Minibinder edits against a HEPN domain-containing protein from Thermoprotei

Target sequence: MSYDIAEEFLRRAKDYLRASELLFQQGFYDASALNSEVSAQLSLKGLLYKLGVEPSRTHGIRELLSLVYTRLGDERIRDFIRDNREKLIILENIRGKSQYGLPPVSKDEAEIALFITKEILKIVESLWNL

Starting binder sequence: SREERIERLRELIKELMKENNIPYDPDLVEEVLELYLELMGDDSSFNPELIKDAVKFVVARKRAQQ

The two are predicted to dock like this:
Amino acid sequence: MSYDIAEEFLRRAKDYLRASELLFQQGFYDASALNSEVSAQLSLKGLLYKLGVEPSRTHGIRELLSLVYTRLGDERIRDFIRDNREKLIILENIRGKSQYGLPPVSKDEAEIALFITKEILKIVESLWNL
Amino acid sequence: SREERIERLRELIKELMKENNIPYDPDLVEEVLELYLELMGDDSSFNPELIKDAVKFVVARKRAQQ
């Protein structure tokens, strides 16, 4: 098989992160935050596929991180989840806001979503070739 | 209430331990409870698949410490 689903997920996650950055710079905070959430989802799902775990389509970000933790036992992941609970909840809630249309994503929420997504990407990349 | 949700989580952990032939150990139950709450909090419905993974993870870790 010439197709690597894990590598494709990571490549797309990086594209969504870049899109999120550009949208944030232009003041499109709802769109920026949504692209951040998709980026975080894809990066974690890519890592889980690489670990031989098929994630559910409905897993939240903390669920995906927790699945990575229970497979790898890397305490940095557990610490990350604990130390960033509120930011991760903000990121998780982005999809719900988009579905219901209100209230709009604030600049501060979009900035937090972008920041925490970058941190998730760093974790995923650090674990990718271990 | 929060206390009721936590007690439901404790009971689910006990059920999953029993289903996986893990002898009842209240210290083990509390360790899994603490881990799950640290990872997920108590503010939404509990994910049984993640609880099962947490049980297996904690059991494996305790065995490795022996």

Every structure and binding outcome described here came from computation rather than experiment.

Candidate 1. Together, the binder edits Glu38→Asp, Leu39→Glu and Asp53→Ser were predicted to weaken binding greatly. In the binder's second helix, Glu38 had formed salt bridges with target Arg78 and Arg82, and Leu39 had rested against target Ser66 and Tyr69. Asp53, in the third helix, had paired with target Arg71. No reliable complex emerged, so the new contacts were unknown, though burying a charge at position 39 was one plausible cost. The starting design remained the parent sequence.

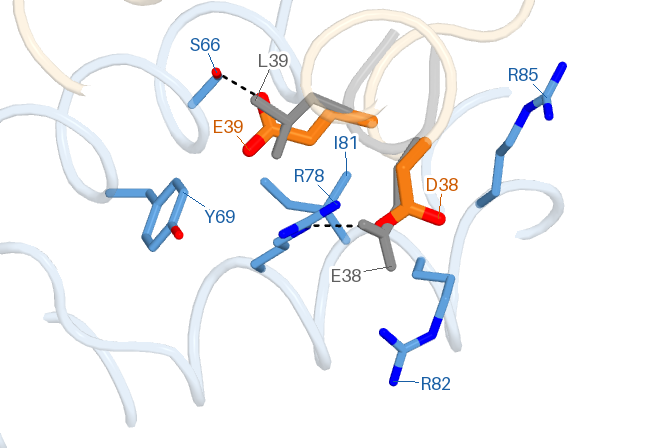
Leu39→Glu and Glu38→Asp near target Ser66, Tyr69, Arg78 and Arg82, with old side chains gray, new ones orange and target residues blue. Throughout, dashed lines are the polar contacts of just the one model drawn; the text counts only contacts that most of the models share.

Candidate 2. Leu35→Met, Glu38→Gln and Leu39→Arg, all in the second helix, gave a far poorer predicted binder. Leu35 had lain against target Tyr69 and Arg78, sharing the tyrosine with Leu39. The candidate could not be placed with confidence. Neutralizing Glu38 and adding a positive charge near the target's arginines may both have been unfavorable.

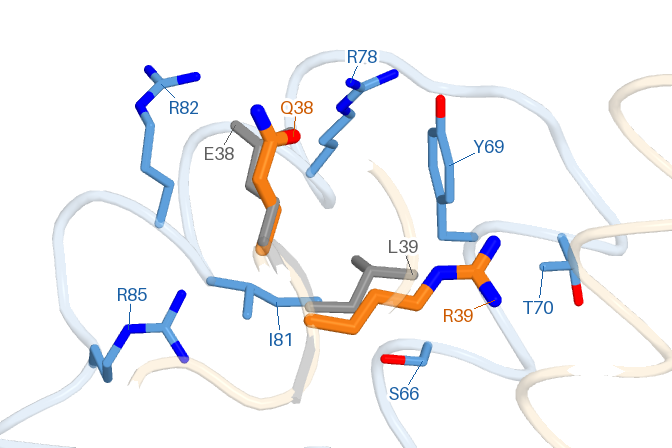
Glu38→Gln and Leu39→Arg overlaid on the parent's pose, near target Tyr69, Arg78 and Arg82.

Candidate 3. Pairing Leu39→Glu with Leu50→Gly was expected to hurt badly. Both leucines had touched target Ser66, Leu50 from the third helix, and the binder's position became uncertain without them. Glutamate is a poor substitute for a nonpolar side chain, and glycine can loosen a helix, so either edit could have been responsible.

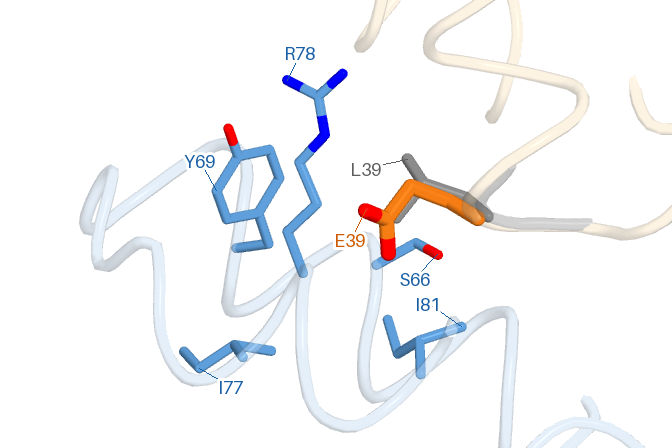
Leu39→Glu overlaid on the parent's pose, near target Ser66, Tyr69 and Ile81.

Candidate 4. Asn47→Ser and Leu50→Asn were predicted to be very harmful. In the loop before the third helix, Ser47 kept the hydrogen bond to target Glu63. Asn50 gave up leucine's contact with target Ser66, lay against target Glu63 and Leu67, and hydrogen-bonded to the Glu63 backbone. Binder Leu35 also lost target Tyr69. The new contacts apparently did not repay the loss of nonpolar packing.

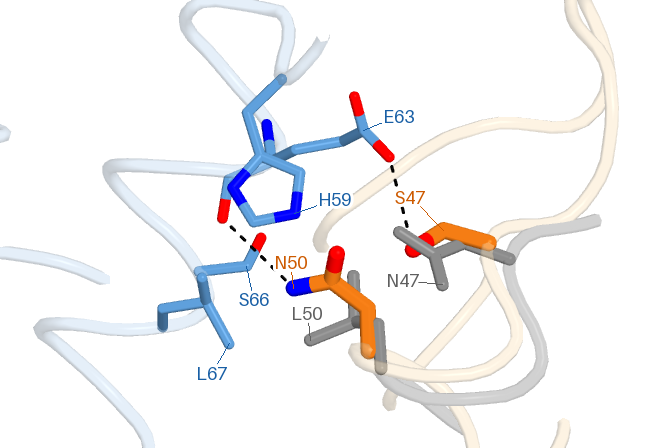
Leu50→Asn and Asn47→Ser with target His59, Glu63, Ser66 and Leu67.

Candidate 5. With Leu37→Ile, Leu39→Trp and Gly41→Pro, the design became a much poorer predicted binder. Leu37 had only grazed target Arg85, and Gly41, in the loop after the second helix, had brushed target Arg62 and Arg85. No dependable arrangement was found. Tryptophan may have been too large for the space beside target Ser66 and Tyr69, or proline may have distorted the loop.

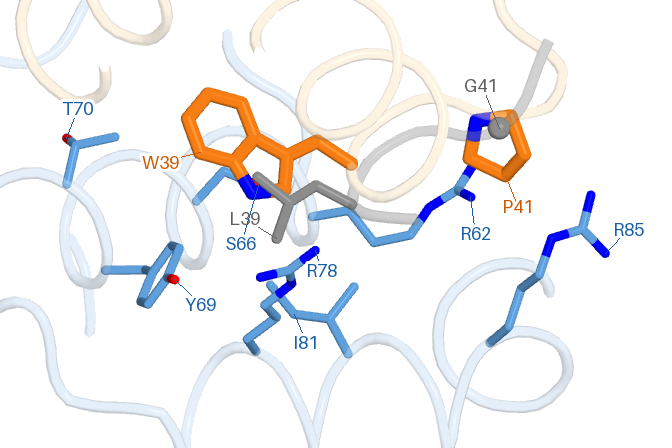
Leu39→Trp and Gly41→Pro with target Arg62, Ser66, Tyr69 and Arg85.

Candidate 6. Glu49→Arg and Asp53→Glu, both in the third helix, were predicted to strengthen binding. Glu49 had made no lasting contact, whereas Arg49 hydrogen-bonded to the backbone of target Glu54 and lay against target Leu67. Glu53 still touched target Thr70 but lacked aspartate's salt bridge to target Arg71. Arginine's reach and hydrogen-bond donors offered a plausible explanation, although the edits were not tested separately. This candidate became the parent sequence.

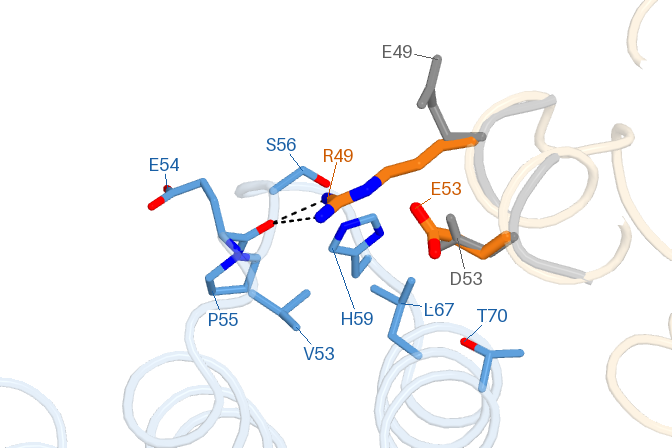
Glu49→Arg and Asp53→Glu with target Glu54, Leu67 and Thr70.

Candidate 7. Met40→Phe with the reversal Glu53→Asp was expected to hurt severely. At the end of the second helix, Met40 had fitted against target Arg62 and Glu63, its backbone hydrogen-bonding to that arginine. The new complex was too uncertain to interpret, but a rigid ring may not have fitted where flexible methionine did.

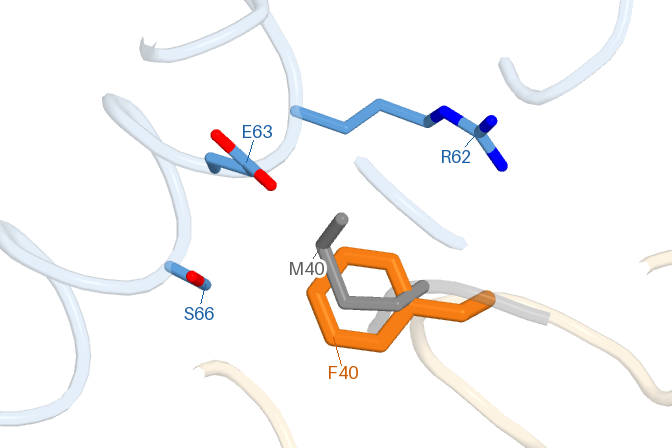
Met40→Phe with target Arg62, Glu63 and Ser66.

Candidate 8. Glu38→Tyr and Ala54→Ile were predicted to be harmless but brought no gain. Tyr38 stayed against target Arg78 and Arg82 without the salt bridges, and its backbone hydrogen-bonded to target Arg85. In the third helix, Ile54 only skimmed target Thr70, as alanine had. Aromatic packing against the arginines may have offset the lost charge pairing. Neither edit was kept.

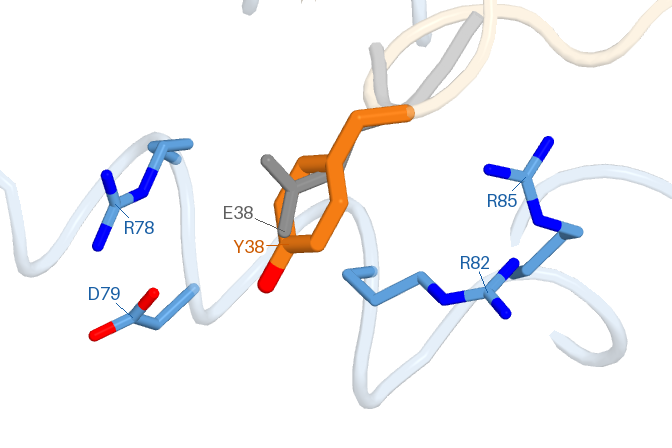
Glu38→Tyr with target Arg78, Arg82 and Arg85.

Candidate 9. Asp42→Glu, Leu50→Val and Arg61→Trp were predicted to weaken binding sharply. The loop residue Asp42 had made only glancing contact with target Arg85, and Leu50 had touched target Ser66. Arg61, late in the third helix, had formed a salt bridge with target Glu75 while lying near the like charge of target Arg78. With no trustworthy complex, the contacts could not show which edit mattered.

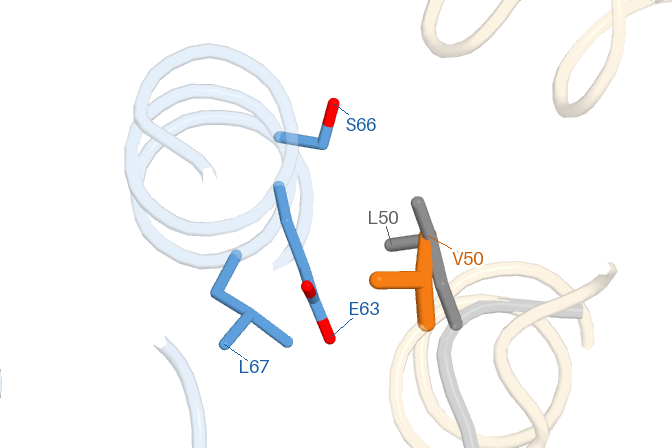
Leu50→Val with target Glu63, Ser66 and Leu67.

Candidate 10. Combining Glu38→Arg, Leu39→Met and Glu53→Asp produced a far poorer predicted binder. Its placement on the target was unresolved. Arg38 put a positive charge where glutamate had paired with target Arg78 and Arg82, making repulsion a reasonable suspect, though the other edits may have disturbed packing at target Tyr69 and Thr70.

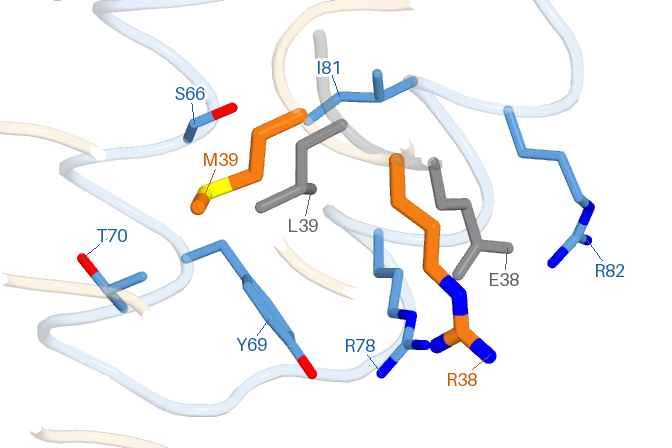
Glu38→Arg and Leu39→Met overlaid on the parent's pose, near target Tyr69, Arg78 and Arg82.

Candidate 11. Asp43→Asn and Phe57→Ser were predicted to be highly harmful. From the loop, Asp43 had formed salt bridges with target Arg62 and Arg85, but neutral Asn43 found no stable partner. In the third helix, Phe57 had covered target Tyr69, Thr70 and Gly73, while the small Ser57 reached only Thr70. Both the lost charge pairing and the lost ring probably contributed.

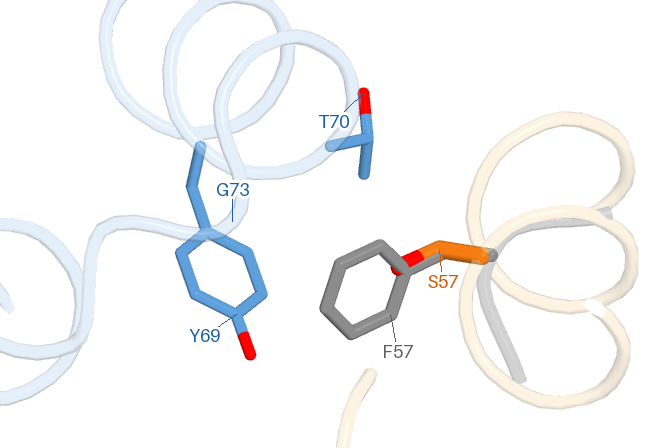
Phe57→Ser with target Tyr69, Thr70 and Gly73.

Candidate 12. Asp42→Glu and Leu50→Val were expected to help. Glu42 had no persistent contact, while Val50 kept target Ser66 and added target Glu63, against which binder Asn47 now also settled. A shorter nonpolar side chain may have let this region sit closer. Candidate 9 differed only by Arg61→Trp, which tied its large predicted loss to that edit. The present pair was carried into the parent sequence.

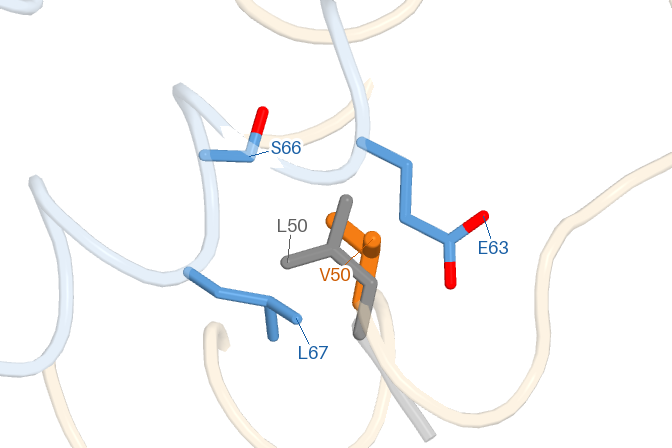
Leu50→Val beside target Glu63, Ser66 and Leu67.

Candidate 13. Ser1→Gly, Asp27→Ser and Asn47→Ser left predicted binding about the same. Binder positions 1, at the chain's start, and 27, in the second helix, had no regular contact with the target before or after. Ser47 preserved the hydrogen bond to target Glu63, though not asparagine's packing, suggesting that either small polar residue could serve. The parent sequence was unchanged.

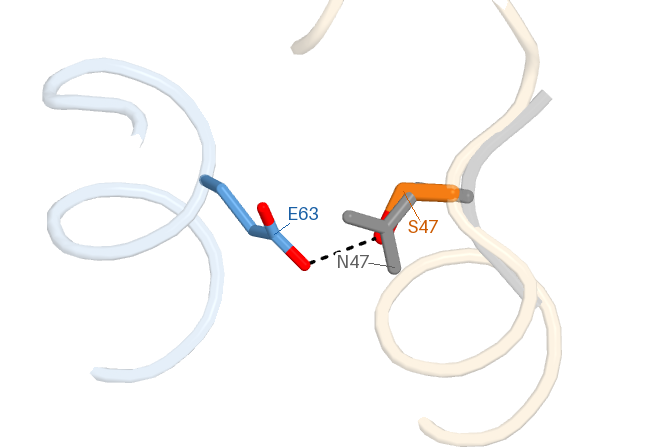
Asn47→Ser with target Glu63.

Candidate 14. Asn47→Ser, Ala54→Val and Lys62→Arg made a better predicted binder. Ser47 retained both the hydrogen bond and the packing with target Glu63. In the third helix, Val54 scarcely reached target Thr70, and the binder's Arg62 held no consistent contact. Elsewhere, binder Arg49 gained a hydrogen bond to target Thr58, while the backbone of binder Glu38 lost one to target Arg85. These contacts did not clearly explain the gain. All three edits entered the parent sequence.

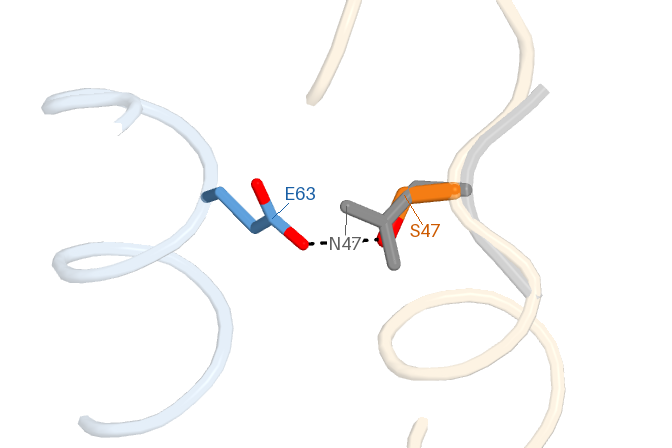
Asn47→Ser beside target Glu63.

Candidate 15. Leu35→Lys and Phe57→Tyr were predicted to weaken binding. Both new side chains hydrogen-bonded to target Tyr69, and Tyr57 kept phenylalanine's contacts. However, Lys35 brought a positive charge close to target Arg78, where leucine had packed, and binder Glu38 lost its salt bridge to target Arg82. Poorer charge matching may have outweighed the added hydrogen bonds.

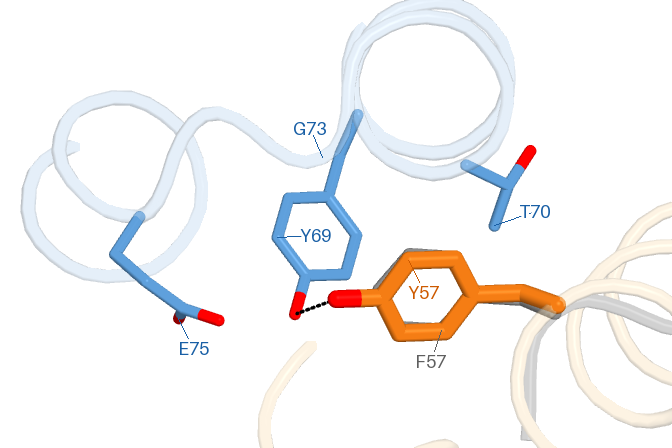
Phe57→Tyr with target Tyr69, Thr70, Gly73 and Glu75.

Candidate 16. The combination of Glu38→Gln and Val54→Leu was expected to hurt. Gln38 made a hydrogen bond to target Arg78 in place of glutamate's salt bridges to target Arg78 and Arg82. Leu54 met target Thr70 more fully than valine had, but that apparently did not compensate. Glutamine offered the arginines neither a charge nor a broad ring like that of Tyr38.

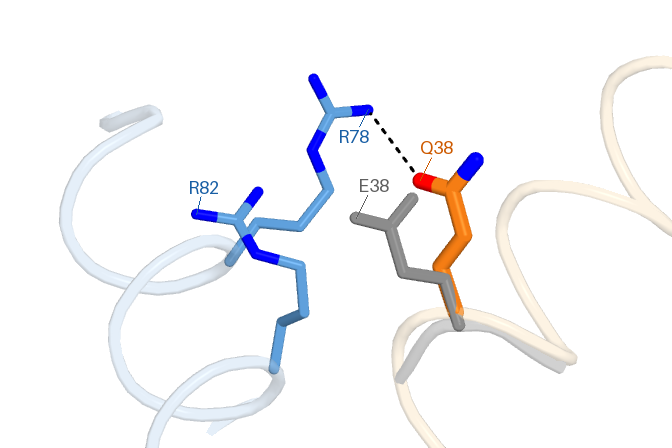
Glu38→Gln with target Arg78 and Arg82.

Candidate 17. Arg49→Glu, Val54→Leu and Arg61→Tyr were predicted to be harmful. Glu49 kept target Leu67 but exchanged hydrogen bonds with the target's Glu54 backbone and Thr58 for one with target His59, and it sat near the like charge of target Glu63. Leu54 again leaned on target Thr70, and Tyr61 had no steady partner. The charge reversal was a plausible cause, although Leu54, shared with candidate 16, could not be excluded.

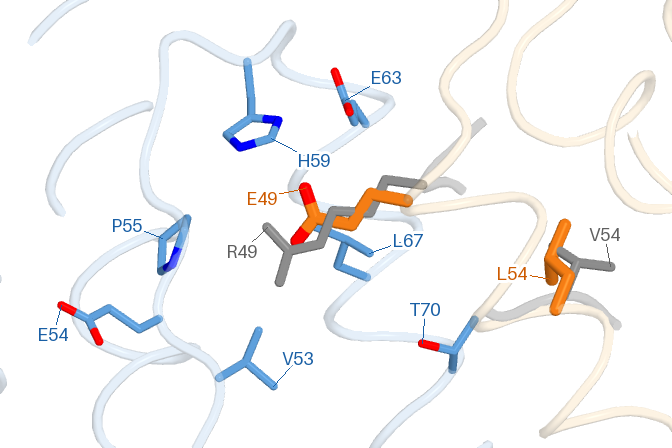
Arg49→Glu and Val54→Leu with target Glu54, His59, Glu63, Leu67 and Thr70.

Candidate 18. Leu35→Phe and Phe57→Arg yielded a much poorer predicted binder. Phe35 kept leucine's contacts with target Tyr69 and Arg78. Arg57 stayed on Tyr69, hydrogen-bonded to it and formed a salt bridge with target Glu75, but no longer covered target Thr70 and Gly73. As in candidate 11, losing the flat ring over this patch may have been costly.

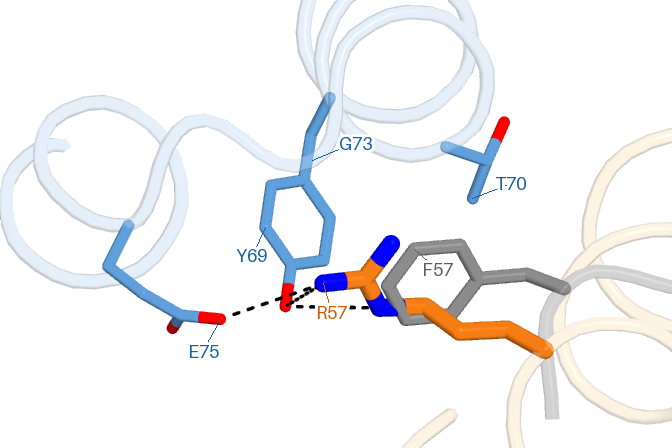
Phe57→Arg with target Tyr69, Thr70, Gly73 and Glu75.

Candidate 19. Leu35→Glu, Ser47→His and Val50→His were predicted to weaken binding greatly. Glu35 hydrogen-bonded to target Tyr69 and paired with target Arg78, but binder Glu38 lost both its salt bridges. His47 lacked serine's hydrogen bond to target Glu63. His50 added one to target Ser66 and reached target Leu67, while binder Arg49 lost its bond to the target's Glu54 backbone. The new interactions seemed to displace more useful ones.

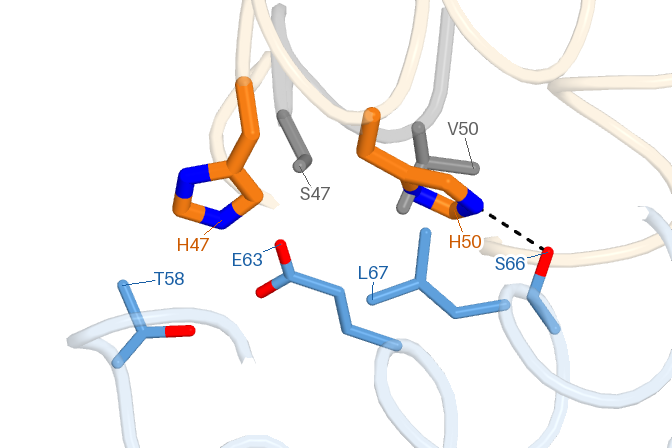
Val50→His and Ser47→His with target Thr58, Glu63, Ser66 and Leu67.

Candidate 14 was the best design overall, a far better predicted binder than the start, with a confidently modelled interface. It carried Asp42→Glu, Asn47→Ser, Glu49→Arg, Leu50→Val, Asp53→Glu, Ala54→Val and Lys62→Arg.

Final sequence: SREERIERLRELIKELMKENNIPYDPDLVEEVLELYLELMGEDSSFSPRVIKEVVKFVVARRRAQQ

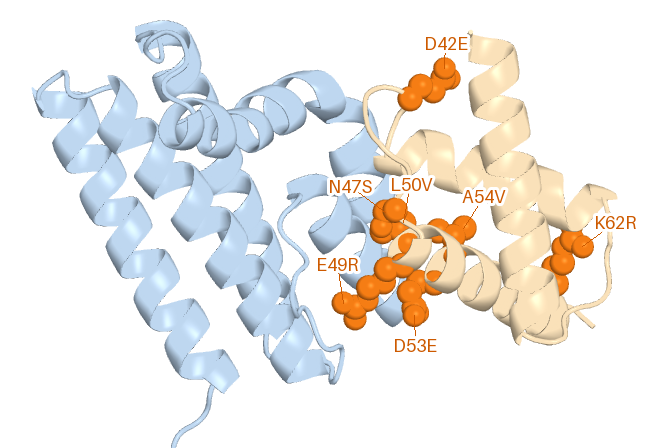
The final complex, with the target pale blue, the binder pale orange and side chains that differ from the start as orange spheres.

Because edits came in groups, most preferences at single positions were inferences. The predictions favored nonpolar cover for the target surface from Ser66 to Gly73: leucines at binder positions 35 and 39, compact valine at 50 and phenylalanine at 57. Beside these, flexible Met40 fitted against target Arg62 and Glu63, and Glu53 lay along target Leu67 and Thr70.

Around that core, the predictions favored binder acids facing the target's arginines, with Glu38 toward Arg78 and Arg82 and Asp43 toward Arg62, although tyrosine appeared tolerable at 38. They also favored a small hydrogen-bonding residue at binder position 47 for target Glu63, and arginine at 49 reaching the target's Glu54 backbone and Thr58.

The predictions disfavored tryptophan at binder position 61, along with candidates that replaced Leu35, Leu39 or Met40, put positive charge near target Arg78, removed the ring at 57, or placed glycine or a polar residue at 50. Extra hydrogen bonds and salt bridges generally brought no predicted benefit when they came at the cost of the core packing or the charge pairs of binder Glu38.